Changing a minibinder against a YgjP-like metallopeptidase domain

Our target is a YgjP-like metallopeptidase domain-containing protein from Actinomycetes.

Here is the target's sequence: MAEESVEVRRSKRRTRTVTAYRDGDTIVVLIPARMTKKEEAHWVAEMQSRLLRSETRRRSPARESDAALLERCGELTARYLRGGPSPRSIRWVPPMRTRWASCTPVDRTIRVSERLRDVPSWVLDYVIVHELAHLQEAGHGPEFWALVRKYPRTDRAIGYLEGLSAAAGWSMEED

And here is the starting binder: QKYTQEDLDFAIADAAMIIQEESPELTYRQFRSAVLNGQFDELFEYSPELADYLAKIKKVKKSLQ

Modelled complex:
Amino acid sequence: MAEESVEVRRSKRRTRTVTAYRDGDTIVVLIPARMTKKEEAHWVAEMQSRLLRSETRRRSPARESDAALLERCGELTARYLRGGPSPRSIRWVPPMRTRWASCTPVDRTIRVSERLRDVPSWVLDYVIVHELAHLQEAGHGPEFWALVRKYPRTDRAIGYLEGLSAAAGWSMEED
Amino acid sequence: QKYTQEDLDFAIADAAMIIQEESPELTYRQFRSAVLNGQFDELFEYSPELADYLAKIKKVKKSLQ
């Protein structure tokens, strides 16, 4: 089929909630069994629009640019790591087998896995802050974490990445 | 009262909607498999909204055993 397919599932055990998720090329919409056909049509259209908007918003071309990554480094340094060094370069790279990103402090270069192109911006920001911290502190000792935790969503982002790797079946290591 | 398999499927679907809003690249099948295989705990600490959904999935799953 050229168009996306929609699968509507009705259940008597569902009383008020409408839920939708994407499964491959199919949008599955779960609705209460007693919902009228008119209500069903409304909610199917609403849920399709909501998923499309979310998917389109997350694929901004600006996030795929190395220049955009470098500009973001400057913003995050100014906001959270004042006085910290800037990288000479930061770039998107094809998926690394076991890492979300890496920093080579001697060269002041940072590589960011393209697996992160579609994560929420606050998750990507954490990864950038983590690698920026490596320009100042080697390893993962107390001084390193003191820098990284200046970013207030650090613990949330770590959990997100751990959940993502577990769900995807990826064996990821912290840089 | 007692939960059914349908209740488990709904709890997983509800959580999937939240996950896919934040991370559209994660497929429903990957998410469902990870949850059912007990890879649930890596998600708990880091997203309070998701943690509530995942806690419900765990509760329902345990009720079915």

Every structure and binding outcome I describe is a computed prediction, with no affinity measurement behind it.

We begin with Y28L, in the binder's second helix, where the tyrosine rests against target Y21 and D23. With Y28L in place, the binder is predicted to underperform the baseline, our best design so far. The variant has no reliable placement on the target. I suspect leucine cannot cover the surface that the broad aromatic ring does.

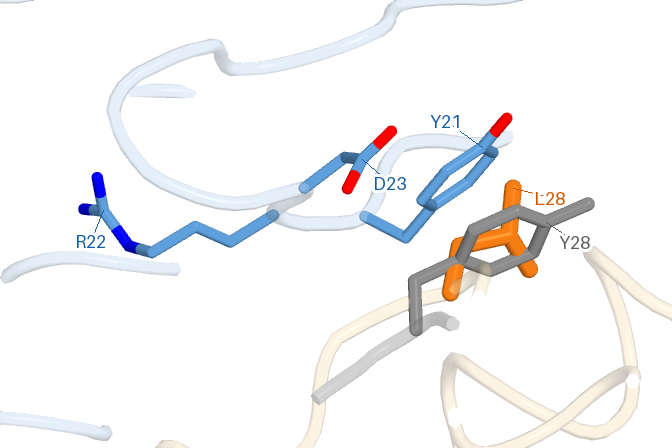
Y28L near target Y21, R22 and D23, with the old side chain gray, the new one orange and target residues blue. Each close-up shows one of several predicted models, with close polar atoms joined by dashes; only those that persist from model to model count as bonds in the text.

Round two is L26F, at a loop leucine touching target L164 and A167. Judged against the baseline, L26F confers no real change in predicted binding. The phenylalanine lies against target Y160 and L164, and binder S23 picks up target P120. One hydrophobic contact seems to substitute for another, and we keep the leucine.

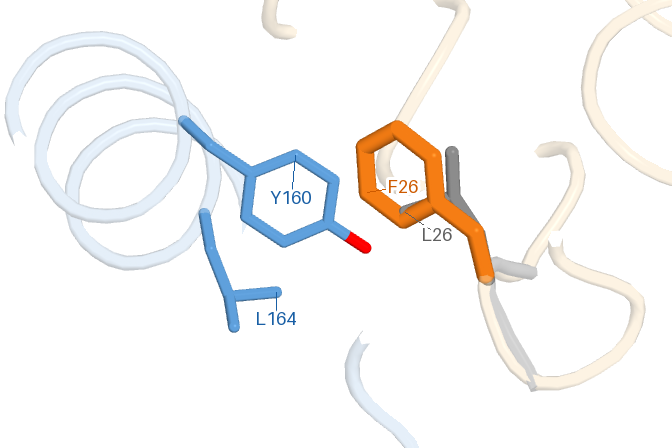
L26F beside target Y160 and L164.

Round three combines E6P/Q20Y/E25D. In the first helix, E6 hydrogen-bonds to target S11 and touches R13, while Q20 hydrogen-bonds to the backbone of target R22. The binder's loop residue E25 only grazes the target. The binder bearing these changes is expected to underperform the baseline. No clear binding arrangement emerges. Losing those hydrogen bonds could matter, as could proline in a helix, but we cannot separate the causes.

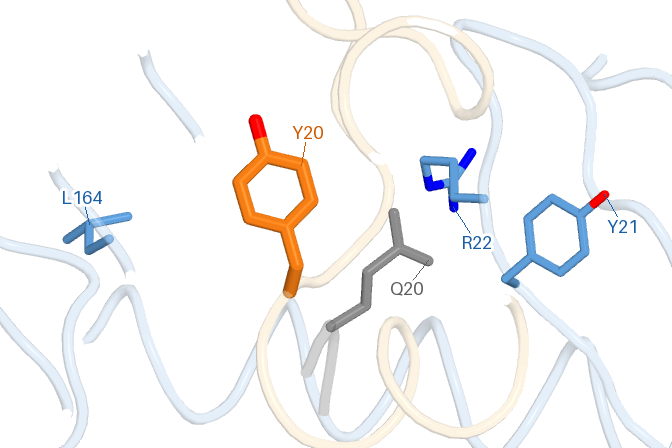
Q20Y with target Y21, R22 and L164.

Next comes P48W, in the fourth helix, where proline leans on target R156. Relative to the baseline, P48W makes the predicted interaction weaker, and the binder's position becomes uncertain. Proline's compact, rigid ring may shape the start of this helix in a way tryptophan cannot.

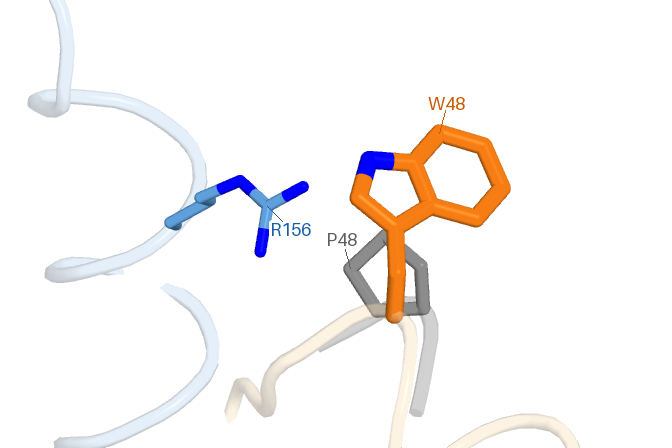
P48W next to target R156.

Round five is D7A/A13E, both in the first helix. D7 forms a salt bridge with target R13, and A13 sits against target Y21. The way I see it, this pair is a predicted loss for binding. There is no dependable complex to inspect, but removing a charge partner and crowding a close contact are both plausible costs.

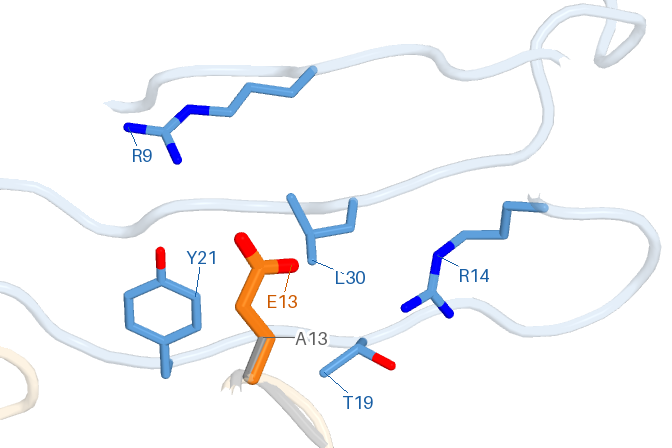
A13E among target R14, T19, Y21 and L30.

Now take A13L/D14L/R29A. Besides the alanine against target Y21, this involves D14, which pairs with target R14 and hydrogen-bonds to T19, and the binder's second-helix R29, which pairs with target D23. With these changes in place, the binder is predicted to fall short of the baseline. Its placement is unresolved. Neither leucine nor alanine can form a salt bridge, though no single change can be blamed.

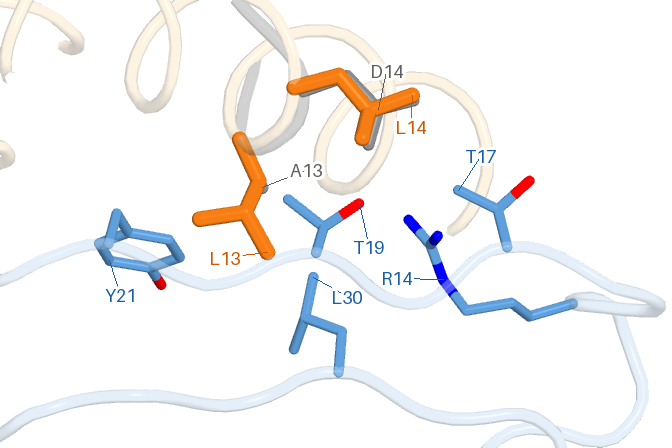
A13L and D14L near target R14, T19, Y21 and L30.

Round seven tries D7Y/Y46E. D7 is the partner of target R13, and Y46, in the binder's third helix, brushes target R156, G159 and Y160. Judged against the baseline, the pair confers diminished predicted binding, with no trustworthy docking. Both replacements of D7 remove its charge and both lose, which is suggestive, but neither comes alone.

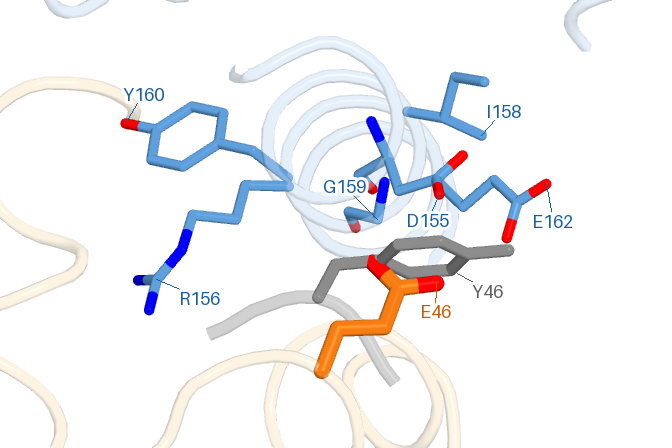
Y46E near target R156, G159 and Y160.

In round eight, A13V by itself replaces the alanine facing target Y21. The binder bearing A13V is predicted to do worse than the baseline, and it finds no settled position. Glutamate, leucine and now valine all appear in losing variants, so I infer that there is little room here. Valine is also less comfortable in a helix.

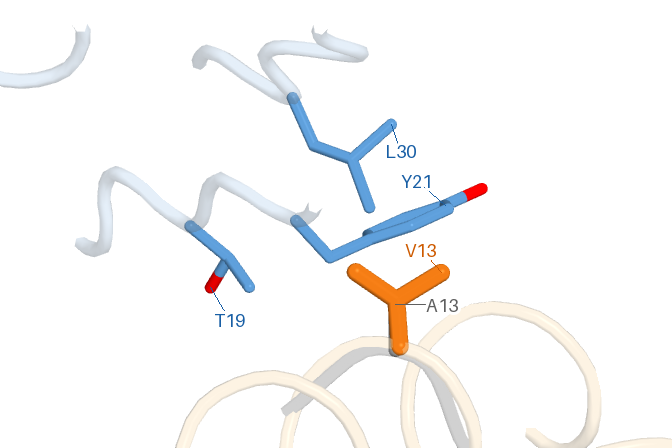
A13V facing target T19, Y21 and L30.

Round nine is L43T, at a third-helix position with no lasting target contact. Relative to the baseline, L43T makes the predicted interaction neither stronger nor weaker. The threonine skims target G159, Y160, E162 and G163. Binder Q30 gains contact with target A167, and binder F44 with target G163 and L164. These contacts apparently add little, and the baseline stays.

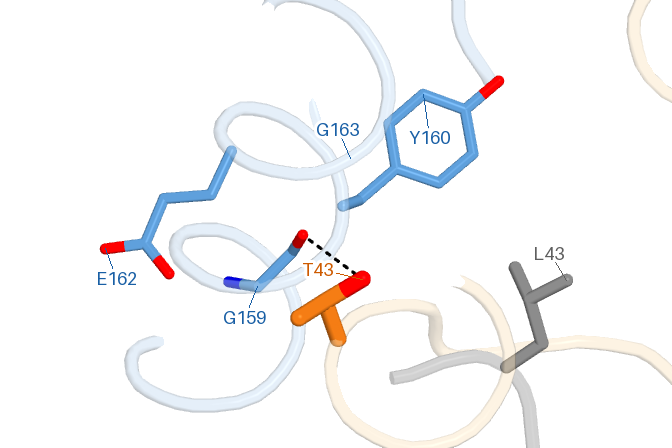
L43T alongside target G159, Y160, E162 and G163.

Then we have D14N, at the aspartate that engages target R14 and T19. As I read it, D14N is a loss for predicted binding, and it leaves the complex poorly defined. Asparagine keeps roughly the same shape and can still hydrogen-bond, but it has no charge. Together with the leucine variant, this suggests that the salt bridge itself matters.

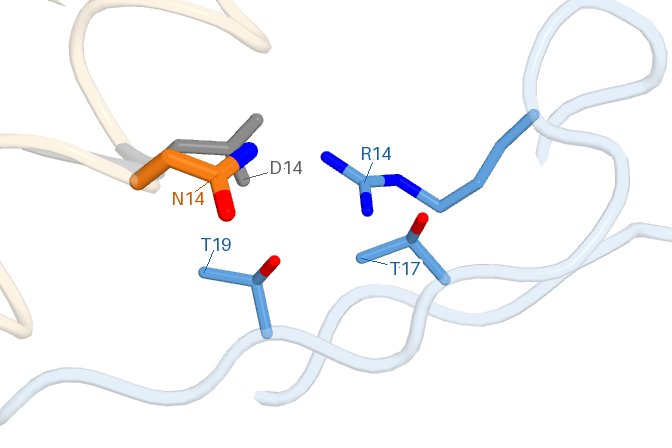
D14N with target R14, T17 and T19.

Round eleven pairs Y46F/P48V. The tyrosine lightly touches target R156, G159 and Y160, and the proline rests on R156. With both changes in place, the binder is expected to underperform the baseline. We get no firm picture of its contacts. Losing proline may hurt, as with tryptophan, but the missing tyrosine hydroxyl could also contribute.

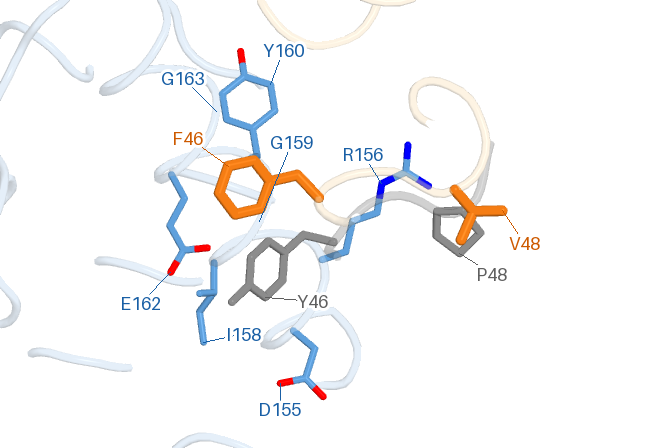
Y46F and P48V near target R156, G159 and Y160.

Round twelve shortens a side chain with Q30N, in the second helix, where glutamine just reaches target A167 and A168. Judged against the baseline, Q30N confers essentially no change in predicted binding. Asparagine settles against target A168. This peripheral spot seems to accept either amide, and we keep Q30.

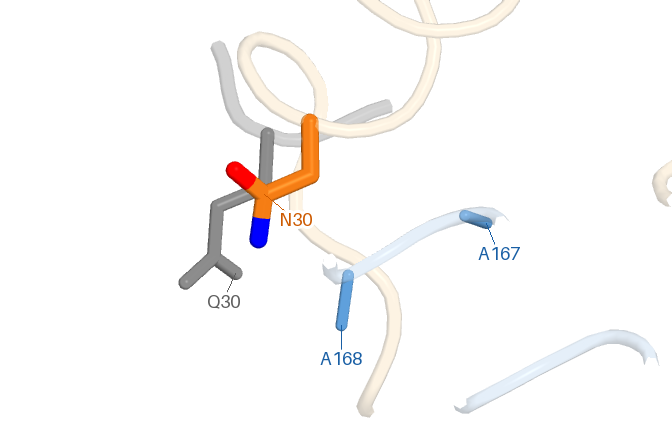
Q30N beside target A167 and A168.

Round thirteen is F10N, in the first helix, where phenylalanine lies against target S11, R13, R14 and L30. The binder bearing F10N is predicted to outperform the baseline by a wide margin. Asparagine hydrogen-bonds to target S11 and R14. Nearby, binder E6 adds contact with target S11 and a hydrogen bond to the K12 backbone, and binder D7 nestles against target R13. This patch is mostly polar, so a small amide probably suits it better than a ring that cannot make those bonds. F10N becomes the baseline.

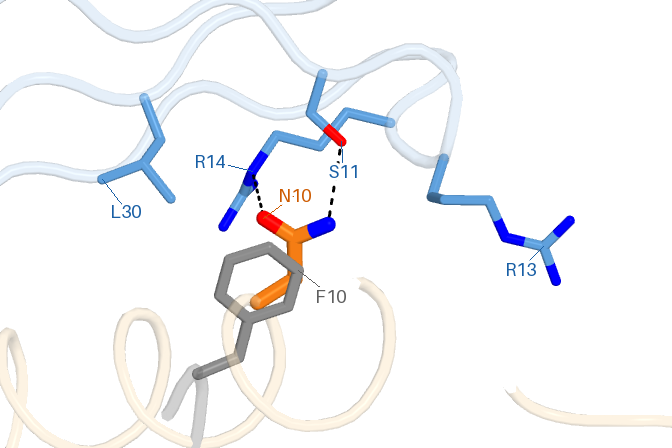
F10N among target S11, R13, R14 and L30.

On that background we try D14Y/E21D/F44W. D14 holds target R14 and T19, the binder's first-helix E21 forms a salt bridge with target R50, and binder F44 touches target Y160 and G163. Relative to the baseline, these changes make the predicted interaction much weaker. No convincing complex results. Losing the charge at D14 fits what we have seen, though a shorter acid and a bulkier ring may add to the damage.

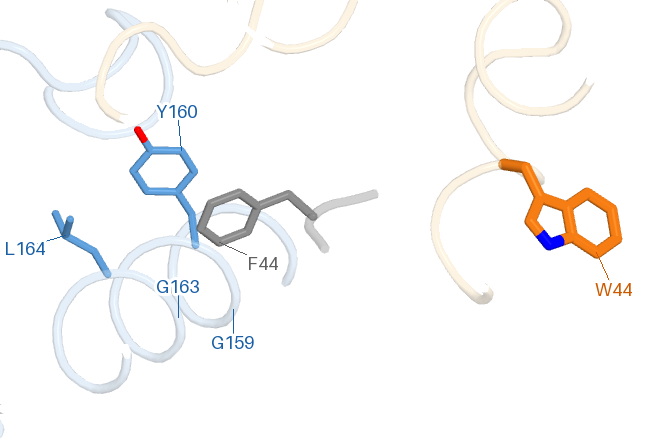
F44W near target G159, Y160, G163 and L164.

Round fifteen is M17F/Q20L, both in the first helix. M17 contacts target T19, A20 and R50. Q20 lies along target Y21 and R22, hydrogen-bonding to the R22 backbone and, through its own backbone, to R58. To my eye, this is a large predicted loss for binding. The binder's placement is again unclear. Leucine, like tyrosine earlier, lacks glutamine's amide, and phenylalanine is stiffer than methionine; either might be responsible.

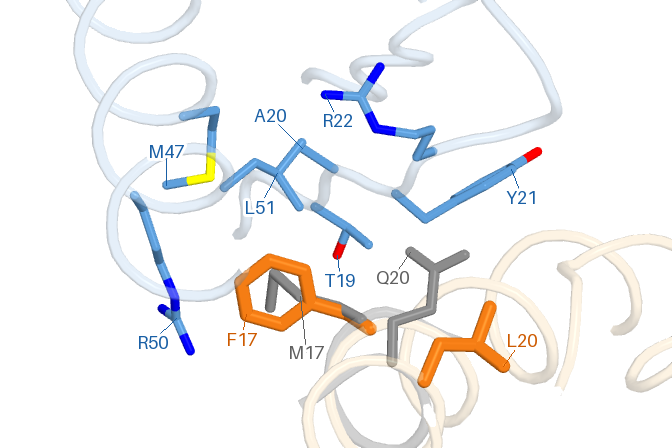
M17F and Q20L with target T19, A20, Y21, R22 and R50.

Round sixteen brings P24D/Q30E. The loop proline touches target R58, while binder Q30 has no persistent contact in this baseline. With the pair in place, the binder is predicted to outperform the baseline. It shifts on the target, with D24 still against R58 and E30 making no regular contact. Binder E25 leaves target Y160 and L164 for W122, the backbone of binder S23 hydrogen-bonds to target R58, and binder R29 gains contact with target D23. Added negative charge may suit this arginine-rich surface, or the loop may adjust more freely without proline. Neither change is tested alone, and both carry forward.

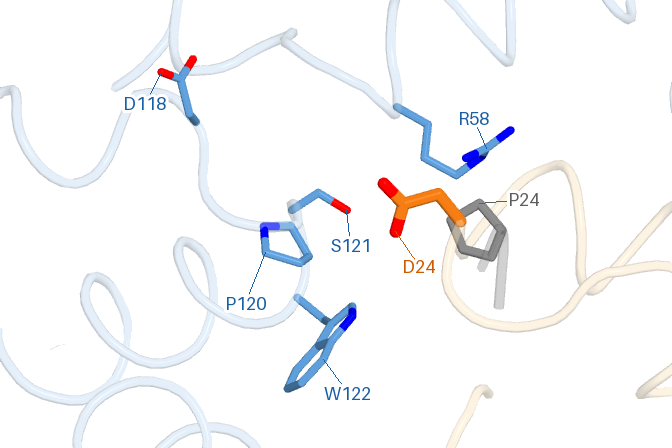
P24D near target R58, P120, S121 and W122.

Next is M17F/S23A/D41S. M17 rests on target T19 and A20, the binder's loop residue S23 makes its backbone bond to target R58, and third-helix D41 of the binder has no sustained contact. Judged against the baseline, this set confers greatly diminished predicted binding. F17 reaches target A20, M47, R50 and L51, and binder E30 pairs with target R156. But A23 no longer engages the target, and binder D14 loses its hydrogen bond to target T19. The ring may be displacing the first helix, which would fit both M17F variants, although it is never isolated.

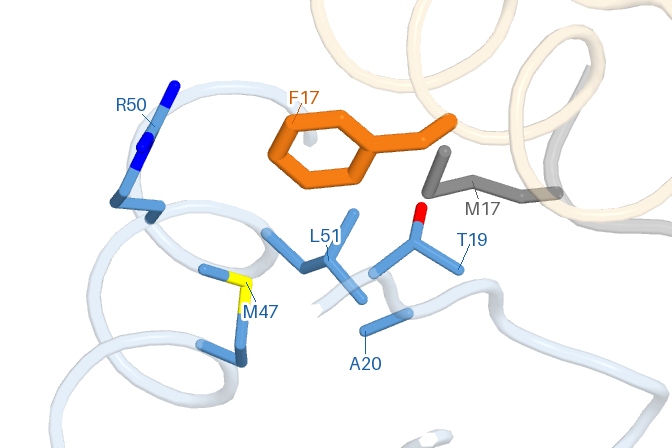
M17F among target T19, A20, M47, R50 and L51.

Round eighteen is I19F/E22Q/V35I. I19 in the first helix and V35 in the second make no consistent target contact, and the binder's first-helix E22 only grazes target R58 and R79. The binder bearing these changes is expected to outperform the baseline. F19 and I35 stay off the target, and Q22 just brushes R58. Binder D24 moves from target R58 to P120, and binder S23 loses its backbone bond. These contacts do not explain the gain; better packing inside the binder is only a guess. All three changes carry forward.

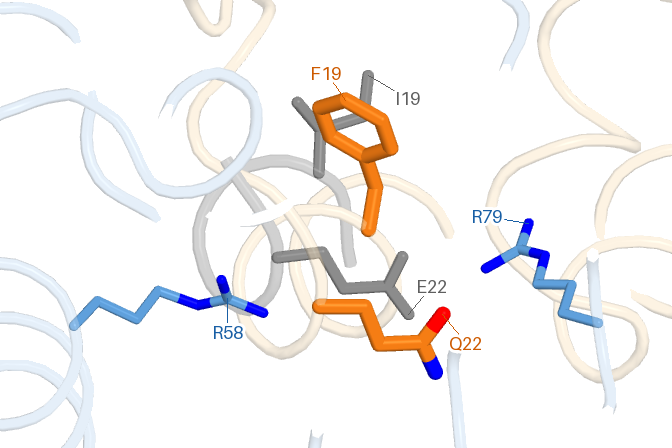
E22Q and I19F, with target R58 and R79.

Round nineteen is E45P, in the third helix, where glutamate touches target P152 and forms a salt bridge with R153. Relative to the baseline, E45P leaves the predicted interaction about as strong as before. Proline only skims target R79. Binder D24 trades target P120 for R58, W122 and a backbone hydrogen bond to R153, while binder E25 loses contact with target W122 and R153. The rearrangement may offset the missing salt bridge, and we keep E45.

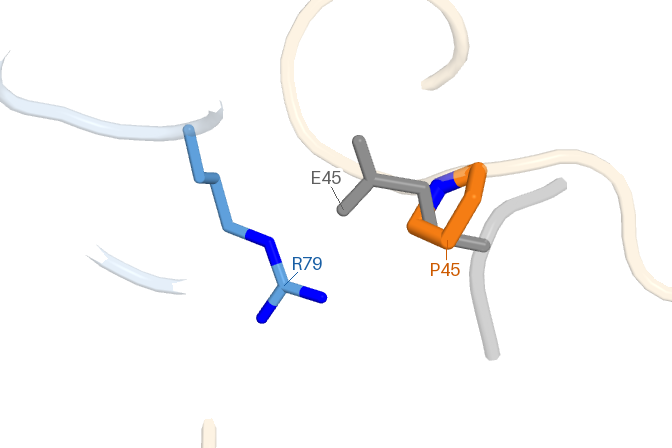
E45P near target R79.

The best design, then, carries F10N/I19F/E22Q/P24D/Q30E/V35I. It has a confidently modelled interface and is predicted to bind far better than the starting binder.

Here is its sequence: QKYTQEDLDNAIADAAMIFQEQSDELTYREFRSAILNGQFDELFEYSPELADYLAKIKKVKKSLQ

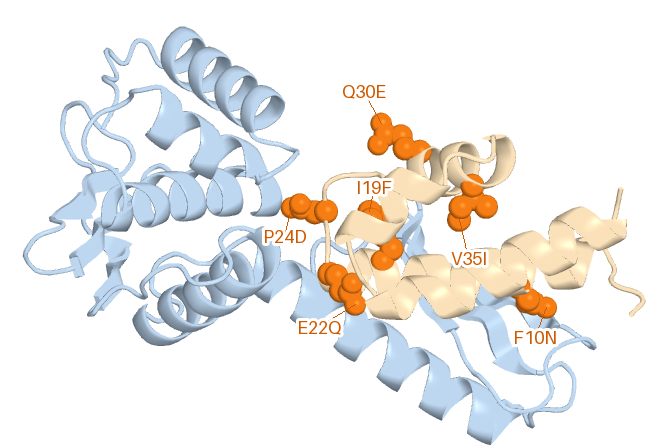
The final complex, with the target pale blue, the binder pale orange and side chains that differ from the start as orange spheres.

So what does this target want? The predictions favor a first helix that meets target S11 through R14 with polar side chains: acids at binder positions 6, 7 and 14, and a small hydrogen-bonding amide at 10. Further along, they favor small residues against target Y21, as binder A13 and A16 are, flexible M17 against target T19 and A20, and the amide of binder Q20 at the target's R22 backbone. From the second helix, binder Y28 covers target Y21 and D23, and binder R29 pairs with that aspartate.

The other side of the modelled interface is also largely polar. Binder D24 hydrogen-bonds to target S121, binder E25 rests on target W122 and pairs with R153 and R156, and binder E45 and Y46 engage target R153, although the E45 salt bridge appears dispensable.

The predictions argue against phenylalanine at binder position 10, enlarging A13, neutralizing D14, and putting leucine at 28 or tryptophan at 48. More tentatively, since those changes only come in groups, they argue against replacing D7, M17 or Q20. On this arginine-rich target, they favor well-placed charges and hydrogen bonds over extra hydrophobic bulk at the interface.